# Designing a minibinder against UreE

The target is the urease accessory protein UreE from a candidate-phylum bacterium, possibly just one domain of it.

Target sequence: MGGLDPQMGGPDMAPHVVVTRQRGSVHDEELAGHERDTLVLTAEERRWGRRRVTTTGGRTLVLALPTGSTLAPGEVLHVGTDWYLVVEGAPEPVLAVAGVSRDAALRVAFEVGNRHFTLAIDGDRVLVPDDPAMDQLLTRLGVPFERLHAVFVPLGAGHRHDA

Starting binder sequence: MNFSNLDDFDPDETKELASIIAFLREEEGFSEEFVREIFRDEFGVTDEQFDALMEMVRARRRQ

Backbone model:
Amino acid sequence: MGGLDPQMGGPDMAPHVVVTRQRGSVHDEELAGHERDTLVLTAEERRWGRRRVTTTGGRTLVLALPTGSTLAPGEVLHVGTDWYLVVEGAPEPVLAVAGVSRDAALRVAFEVGNRHFTLAIDGDRVLVPDDPAMDQLLTRLGVPFERLHAVFVPLGAGHRHDA
Amino acid sequence: MNFSNLDDFDPDETKELASIIAFLREEEGFSEEFVREIFRDEFGVTDEQFDALMEMVRARRRQ
Repeated sequence: MGGLDPQMGGPDMAPHVVVTRQRGSVHDEELAGHERDTLVLTAEERRWGRRRVTTTGGRTLVLALPTGSTLAPGEVLHVGTDWYLVVEGAPEPVLAVAGVSRDAALRVAFEVGNRHFTLAIDGDRVLVPDDPAMDQLLTRLGVPFERLHAVFVPLGAGHRHDA
Repeated sequence: MNFSNLDDFDPDETKELASIIAFLREEEGFSEEFVREIFRDEFGVTDEQFDALMEMVRARRRQ
């Protein structure tokens, strides 16, 4: 600052934004006239609460969230003076199970959880990561599945409650 | 109460806050003054509480 670091005042110097907590709901009035910026993250990246990130708009910020924080697509993560930041899910490789009986879907969910993989419920389909273990599992269970890219919003950590 | 306000946090919260300070100070290189303002504004941490947390962080480094 005191003239010792000219890069602090340069045109490429972004203000340091440090996000220490999730905001929850944000009123539309707070966002009026603000530029929308985004942080596009995979499911795994949404679990990493301590890292430096760059937004789609080129802004740099630091996440310093409590352990176990998980960002959600659609969440307003920060409201600045003239801009705000929304978390978006990055589409990523998944296997999608749809059009199966309730018993088959429940069997898939049980077997996925038993192997410590996460899964998502997306409408009437079950999504799992596109991983060889998941491919082999679904094949062994005889359930039809598609390979595609989608935003993956997994359920909790296999319904376990670690103390 | 004596002027250590860390007793307002349970041990897990104290450890969590100290780890956030360590991350911001040591990995991101933010100044103590900047981190103090963040903790005051975001966590409601008093200057006395922050000083105690900083001492915990400094003491760990001396090991």

Every structure and binding outcome described here is predicted by computer, and none has been measured.

## The first helix and target Arg50

The first design carries E16D. Binder Glu16, on the first helix, forms a salt bridge with target Arg50, rests against Pro66 and Thr67, and hydrogen-bonds to both the backbone and side chain of Thr67. Predicted affinity rises, and this design becomes the baseline. Asp16 makes the same contacts, so they do not explain the gain, though a shorter side chain may lose less freedom when held in place.

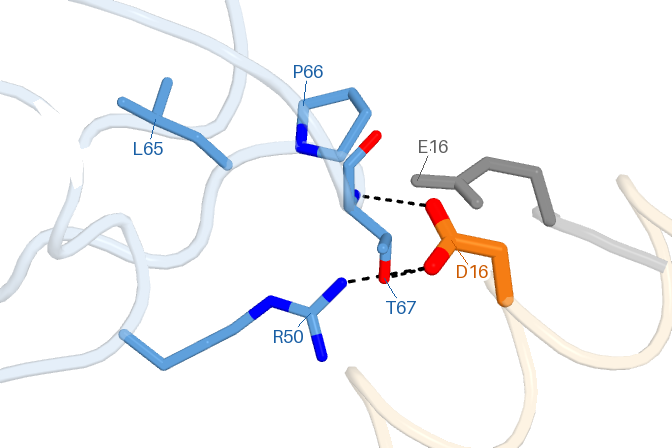
E16D, with the old side chain in gray, the new one in orange, and target Arg50, Leu65, Pro66 and Thr67 in blue. Only one of the repeated predictions is pictured each time, with dashes for its possible hydrogen bonds; the text goes by what most predictions agree on, which may be fewer bonds.

Next comes S19W+F23E. Binder Ser19 hydrogen-bonds to target Arg50, while binder Phe23 lies across Arg50, Arg51, Val62 and Ala64. The design comes out far behind in the prediction and is dropped. The model cannot place the binder reliably, leaving no new contacts to read. Tryptophan could crowd Arg50, and glutamate could be a poor match for the nonpolar patch, but their effects cannot be separated here.

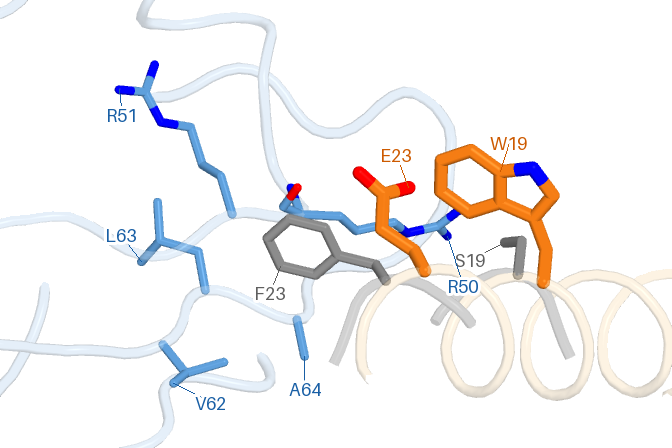
S19W+F23E beside target Arg50, Arg51, Val62, Leu63 and Ala64.

D16T+I20Q replaces binder Asp16, with its links to target Arg50, Pro66 and Thr67, and binder Ile20, which leans on Arg50. Computed binding goes down, so the baseline stands. Thr16 touches only Pro66. Gln20 hydrogen-bonds to the target backbone at Thr20 and Ala64 and meets Leu65 and Pro66, while binder Leu24 and Phe43 pick up target Val18 and Arg21, respectively. These additions may fail to repay the lost salt bridge and Thr67 hydrogen bonds, although either mutation could be responsible.

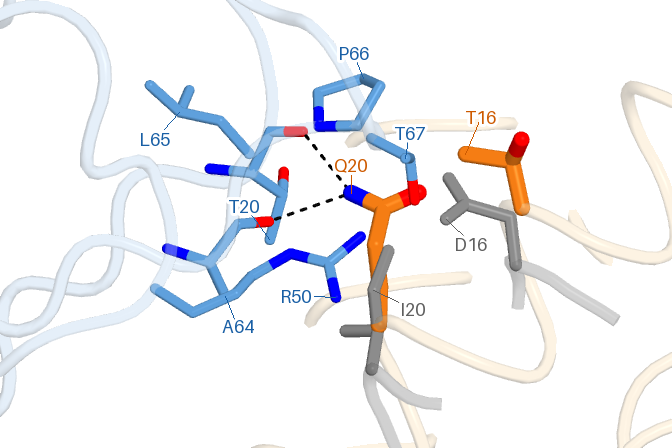
D16T+I20Q among target Thr20, Arg50, Ala64, Leu65, Pro66 and Thr67.

## The Ala64 patch and the Val18 to Arg21 stretch

L24S+E42R spans two helices. Binder Leu24 contacts target Ala64, and binder Glu42, on the second helix, pairs with target Arg21. The result is a large predicted loss, and neither mutation is kept. No dependable bound arrangement emerges. Serine gives up nonpolar surface and arginine puts like charges face to face, so either or both could be the cause.

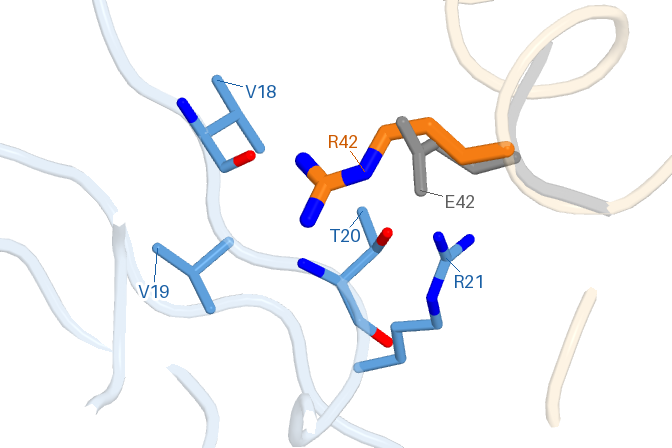
E42R, laid onto the earlier design's pose, with target Val18, Val19, Thr20 and Arg21.

F23D changes only the binder ring that covers target Arg50, Arg51, Val62 and Ala64. By the model, this design is far less likely to bind, and Phe23 stays. Its position on the target is too uncertain to assign contacts, but this time the loss belongs to a single mutation. Despite the nearby arginines, the site probably needs a broad nonpolar face: a carboxylate would have to shed water against valine and alanine side chains that offer nothing in return.

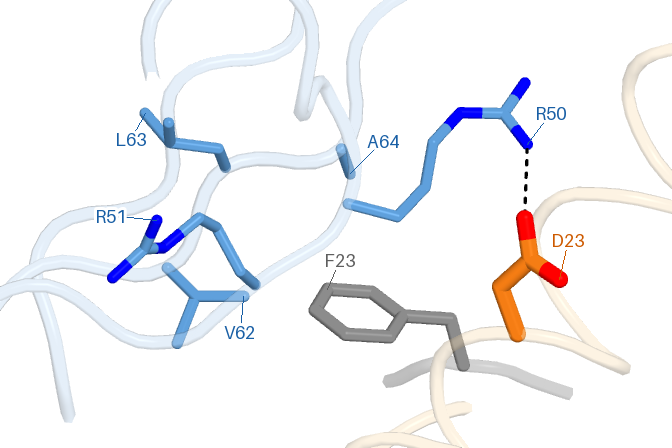
F23D with target Arg50, Arg51, Val62, Leu63 and Ala64.

E42Q+F43R alters neighbors on the binder's second helix, where Glu42 makes the salt bridge to target Arg21 and Phe43 sits against target Thr20. The pair brings a predicted gain and joins Asp16 in the baseline. Gln42 hydrogen-bonds to the target backbone at Val18 and Thr20 and to the Thr20 side chain, while its own backbone bonds to Arg21. Arg43 also bonds to the Thr20 backbone and lies along Thr20 and Arg21. Elsewhere, binder Ile20 gains contact with target Ala64, and binder Leu24 with target Val18. This network plausibly outweighs the salt bridge it replaces, though the credit goes to both mutations together.

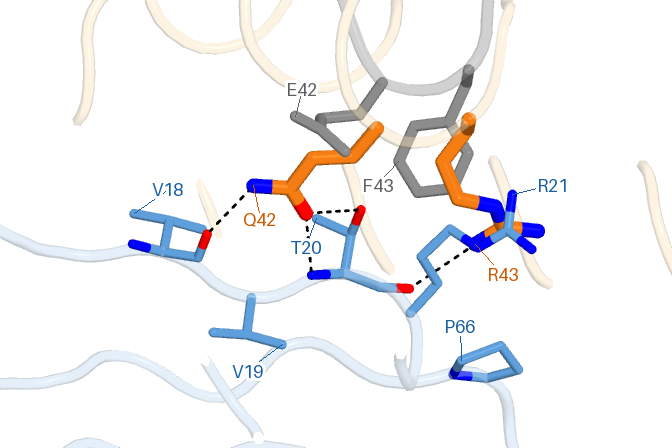
E42Q+F43R with target Val18, Val19, Thr20, Arg21 and Pro66.

## In and around the second helix

E33D shortens binder Glu33, which has no lasting contact with the target. Predicted affinity is essentially unchanged, and the baseline is retained. Asp33 finds no partner either, as one might expect when the charge is conserved and the reach reduced.

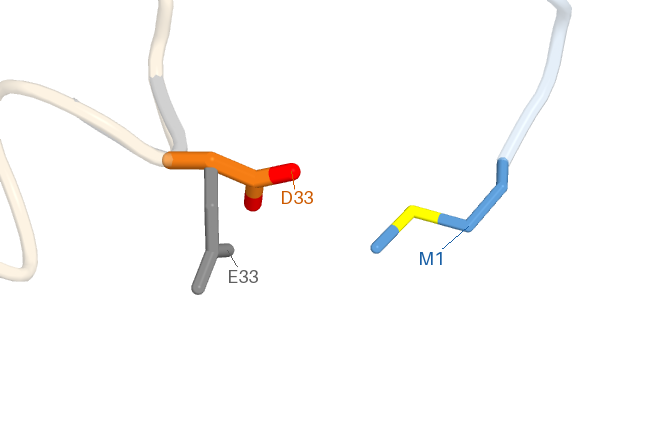
E33D, with the old binder laid onto the new pose and target Met1 drawn.

In I38V+D41E, binder Ile38 starts out against target Val18, and binder Asp41 has no stable target partner. The design comes out about level in the prediction and is set aside. Val38 still reaches Val18 and Glu41 remains free, suggesting that these conservative swaps leave the interface much as it was.

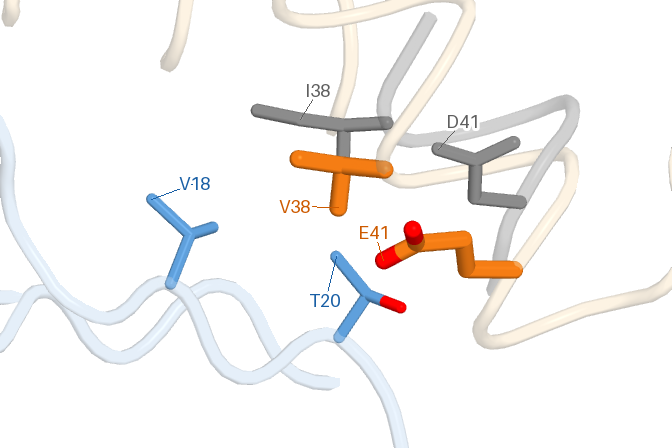
I38V+D41E with target Val18 and Thr20.

T14I+D41E mutates binder Thr14, on the first helix, along with Asp41; neither consistently touches the target. Computed binding holds roughly steady, and the mutations are not adopted. Ile14 and Glu41 also stay clear of the target. Binder Glu28 loses its packing against target Arg52, apparently at little net cost.

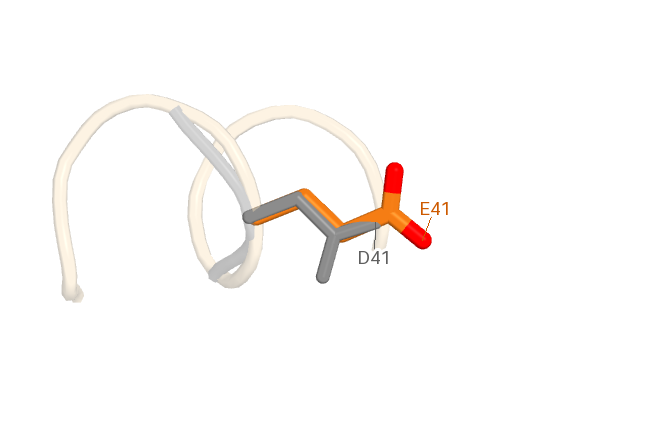
D41E, with no target residue near enough to draw.

I38V+Q42K involves binder Ile38, beside target Val18, and binder Gln42, which hydrogen-bonds to Val18, Thr20 and Arg21. Predicted affinity falls, and the design is discarded. Val38 keeps its contact, but Lys42 retains only the bond from its own backbone to Arg21. Lysine cannot both donate and accept hydrogen bonds as an amide does, and it brings positive charge near Arg21. That is a plausible explanation, although Q42K is not tested alone.

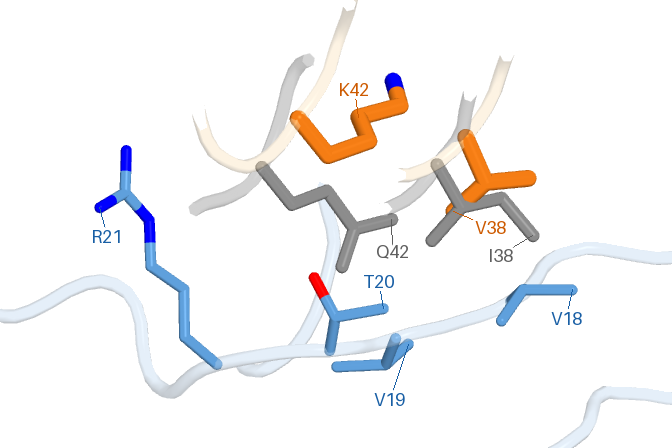
I38V+Q42K beside target Val18, Val19, Thr20 and Arg21.

F39L+D41E replaces binder Phe39, which only grazes target Thr20, and the unengaged binder Asp41. This design comes out ahead in the prediction, and both mutations enter the baseline. Leu39 now settles against Thr20, while Glu41 has no regular target contact. A branched aliphatic side chain may fit here better than a flat ring. The earlier designs containing D41E showed no gain, which fits that reading without isolating F39L.

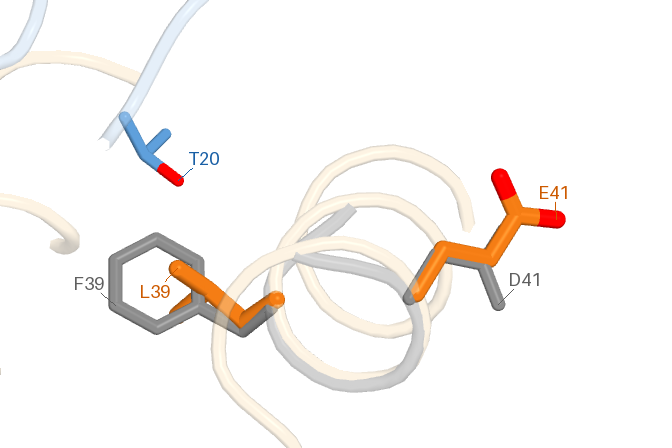
F39L+D41E with target Thr20.

I38V now appears alone, trimming a methyl group from the binder residue next to target Val18. The model finds it about as likely to bind as the baseline, so Ile38 remains. Val38 preserves the contact, which suggests that the extra methyl contributes little.

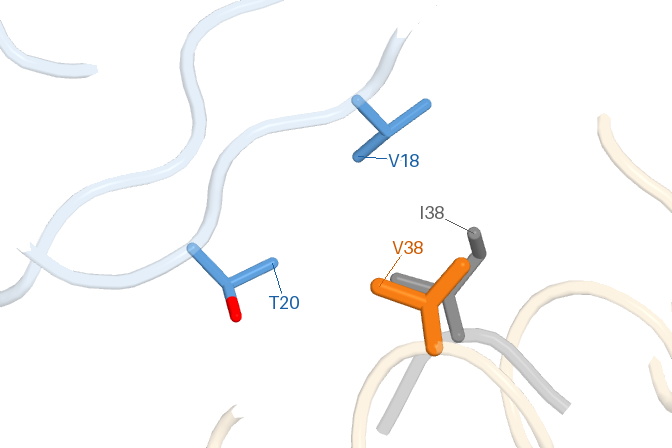
I38V beside target Val18 and Thr20.

## The periphery and the Val18 contact

D8V removes a charge from binder Asp8, a loop residue with no persistent target contact. There is no appreciable predicted gain or loss, and the mutation is left behind. Val8 does not engage the target either, so its nonpolar surface presumably has nothing there to cover.

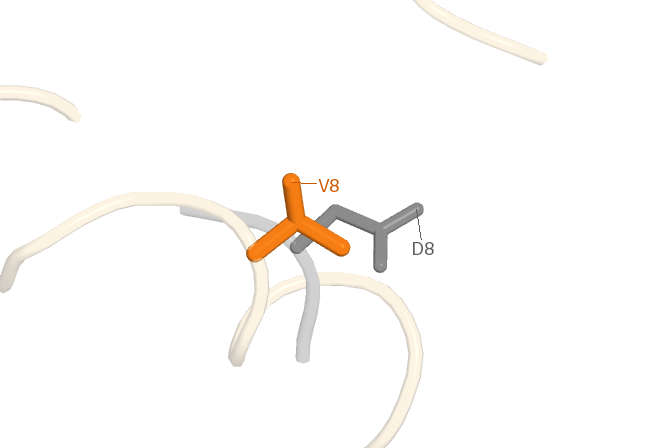
D8V, with no target residue within drawing distance.

E13Q+I38V neutralizes binder Glu13, which lacks a steady target partner, and again shortens Ile38 at target Val18. Computed binding scarcely moves, and the baseline stays. Gln13 remains unengaged and Val38 still meets Val18, so the charge at position 13 seems to matter little.

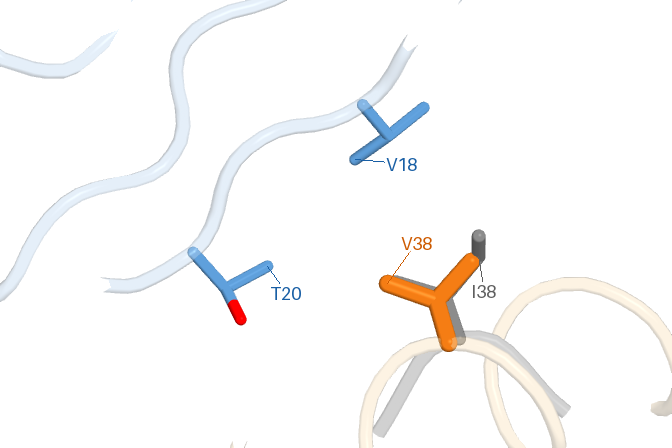
The I38V mutation of this pair, with target Val18 and Thr20.

F3W+R62A changes both ends of the binder, where neither Phe3 in the opening loop nor Arg62 on the third helix holds on to the target. The prediction is close to a tie, and neither mutation is taken up. Trp3 and Ala62 likewise make no stable contact, which probably explains the indifference.

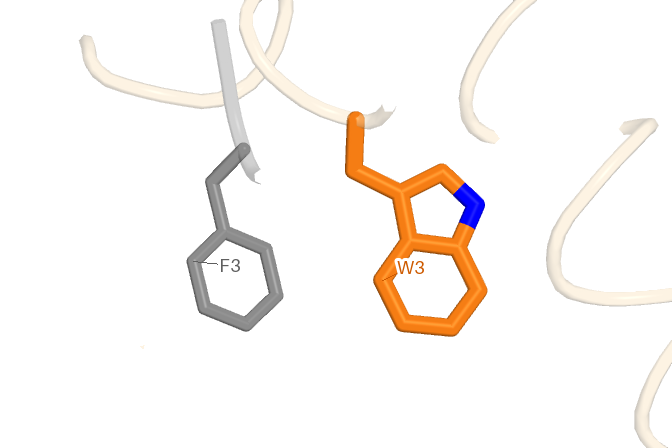
F3W, with the old binder laid onto the new pose and no target residue close enough to show.

E32R+I38V reverses the charge of binder Glu32, which has no regular target contact, and trims Ile38 beside target Val18. Predicted affinity stays about the same, leaving the baseline in place. Arg32 finds no partner, and Val38 keeps Val18. Binder Ser31 gains a hydrogen bond to the backbone of target Gly9, with no evident net benefit.

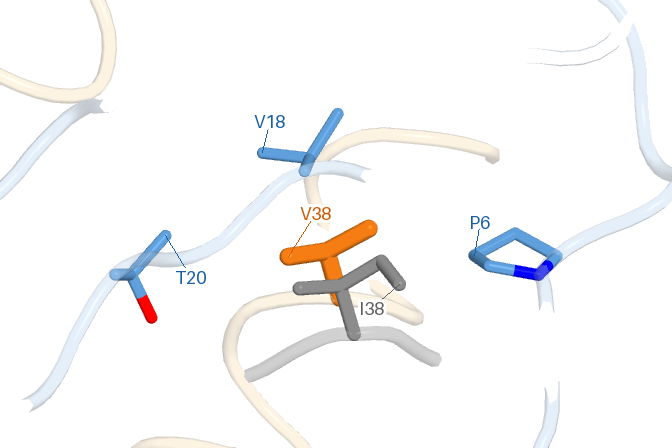
I38V with target Pro6, Val18 and Thr20.

## The whole interface

The best design carries E16D+F39L+D41E+E42Q+F43R. It comes out far ahead of the starting binder in the prediction, and its interface is modelled with confidence.

Final binder sequence: MNFSNLDDFDPDETKDLASIIAFLREEEGFSEEFVREILREQRGVTDEQFDALMEMVRARRRQ

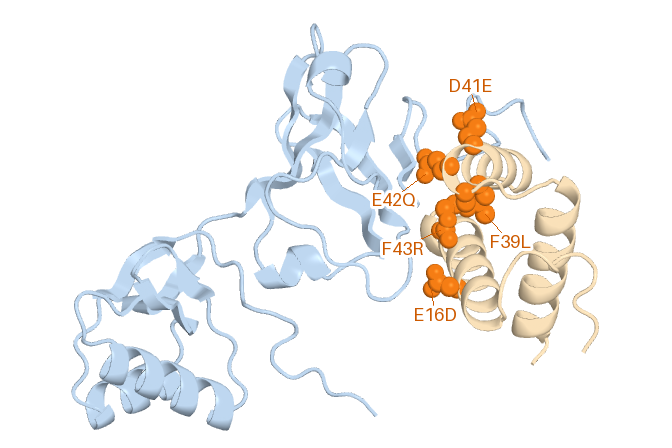
The final complex, with the target in pale blue, the binder in pale orange, and side chains that differ from the start as orange spheres.

The predictions favor a nonpolar center over target Val18, Val62 and Ala64. Binder Phe23 covers Val62, Ala64 and Arg50, supported by Ile20 and Leu24. Binder Leu24, Phe30, Phe34 and Ile38 gather around target Val18, and valine serves about equally well at position 38.

Polar contacts flank this center. On one side, the model prefers aspartate to glutamate at binder position 16, where it links target Arg50 and Thr67. On the other, it favors Gln42 together with Arg43, hydrogen-bonding along target Val18 to Arg21, with binder Leu39 against Thr20. Binder Ser19 also bonds to target Arg50, Glu28 pairs with Arg52, and Ser31 meets Gly9 backbone to backbone, though none of these is tested individually.

The clearest thing to avoid is an acid at binder position 23. Designs with a positive charge at 42, or with Thr16, Trp19, Gln20 or Ser24, also lose predicted affinity, always as part of a double mutation. Changes confined to positions off the interface do little. Overall, the predictions favor an intact hydrophobic center, a short acid beside target Arg50, and side chains that can hydrogen-bond to the target backbone around Thr20.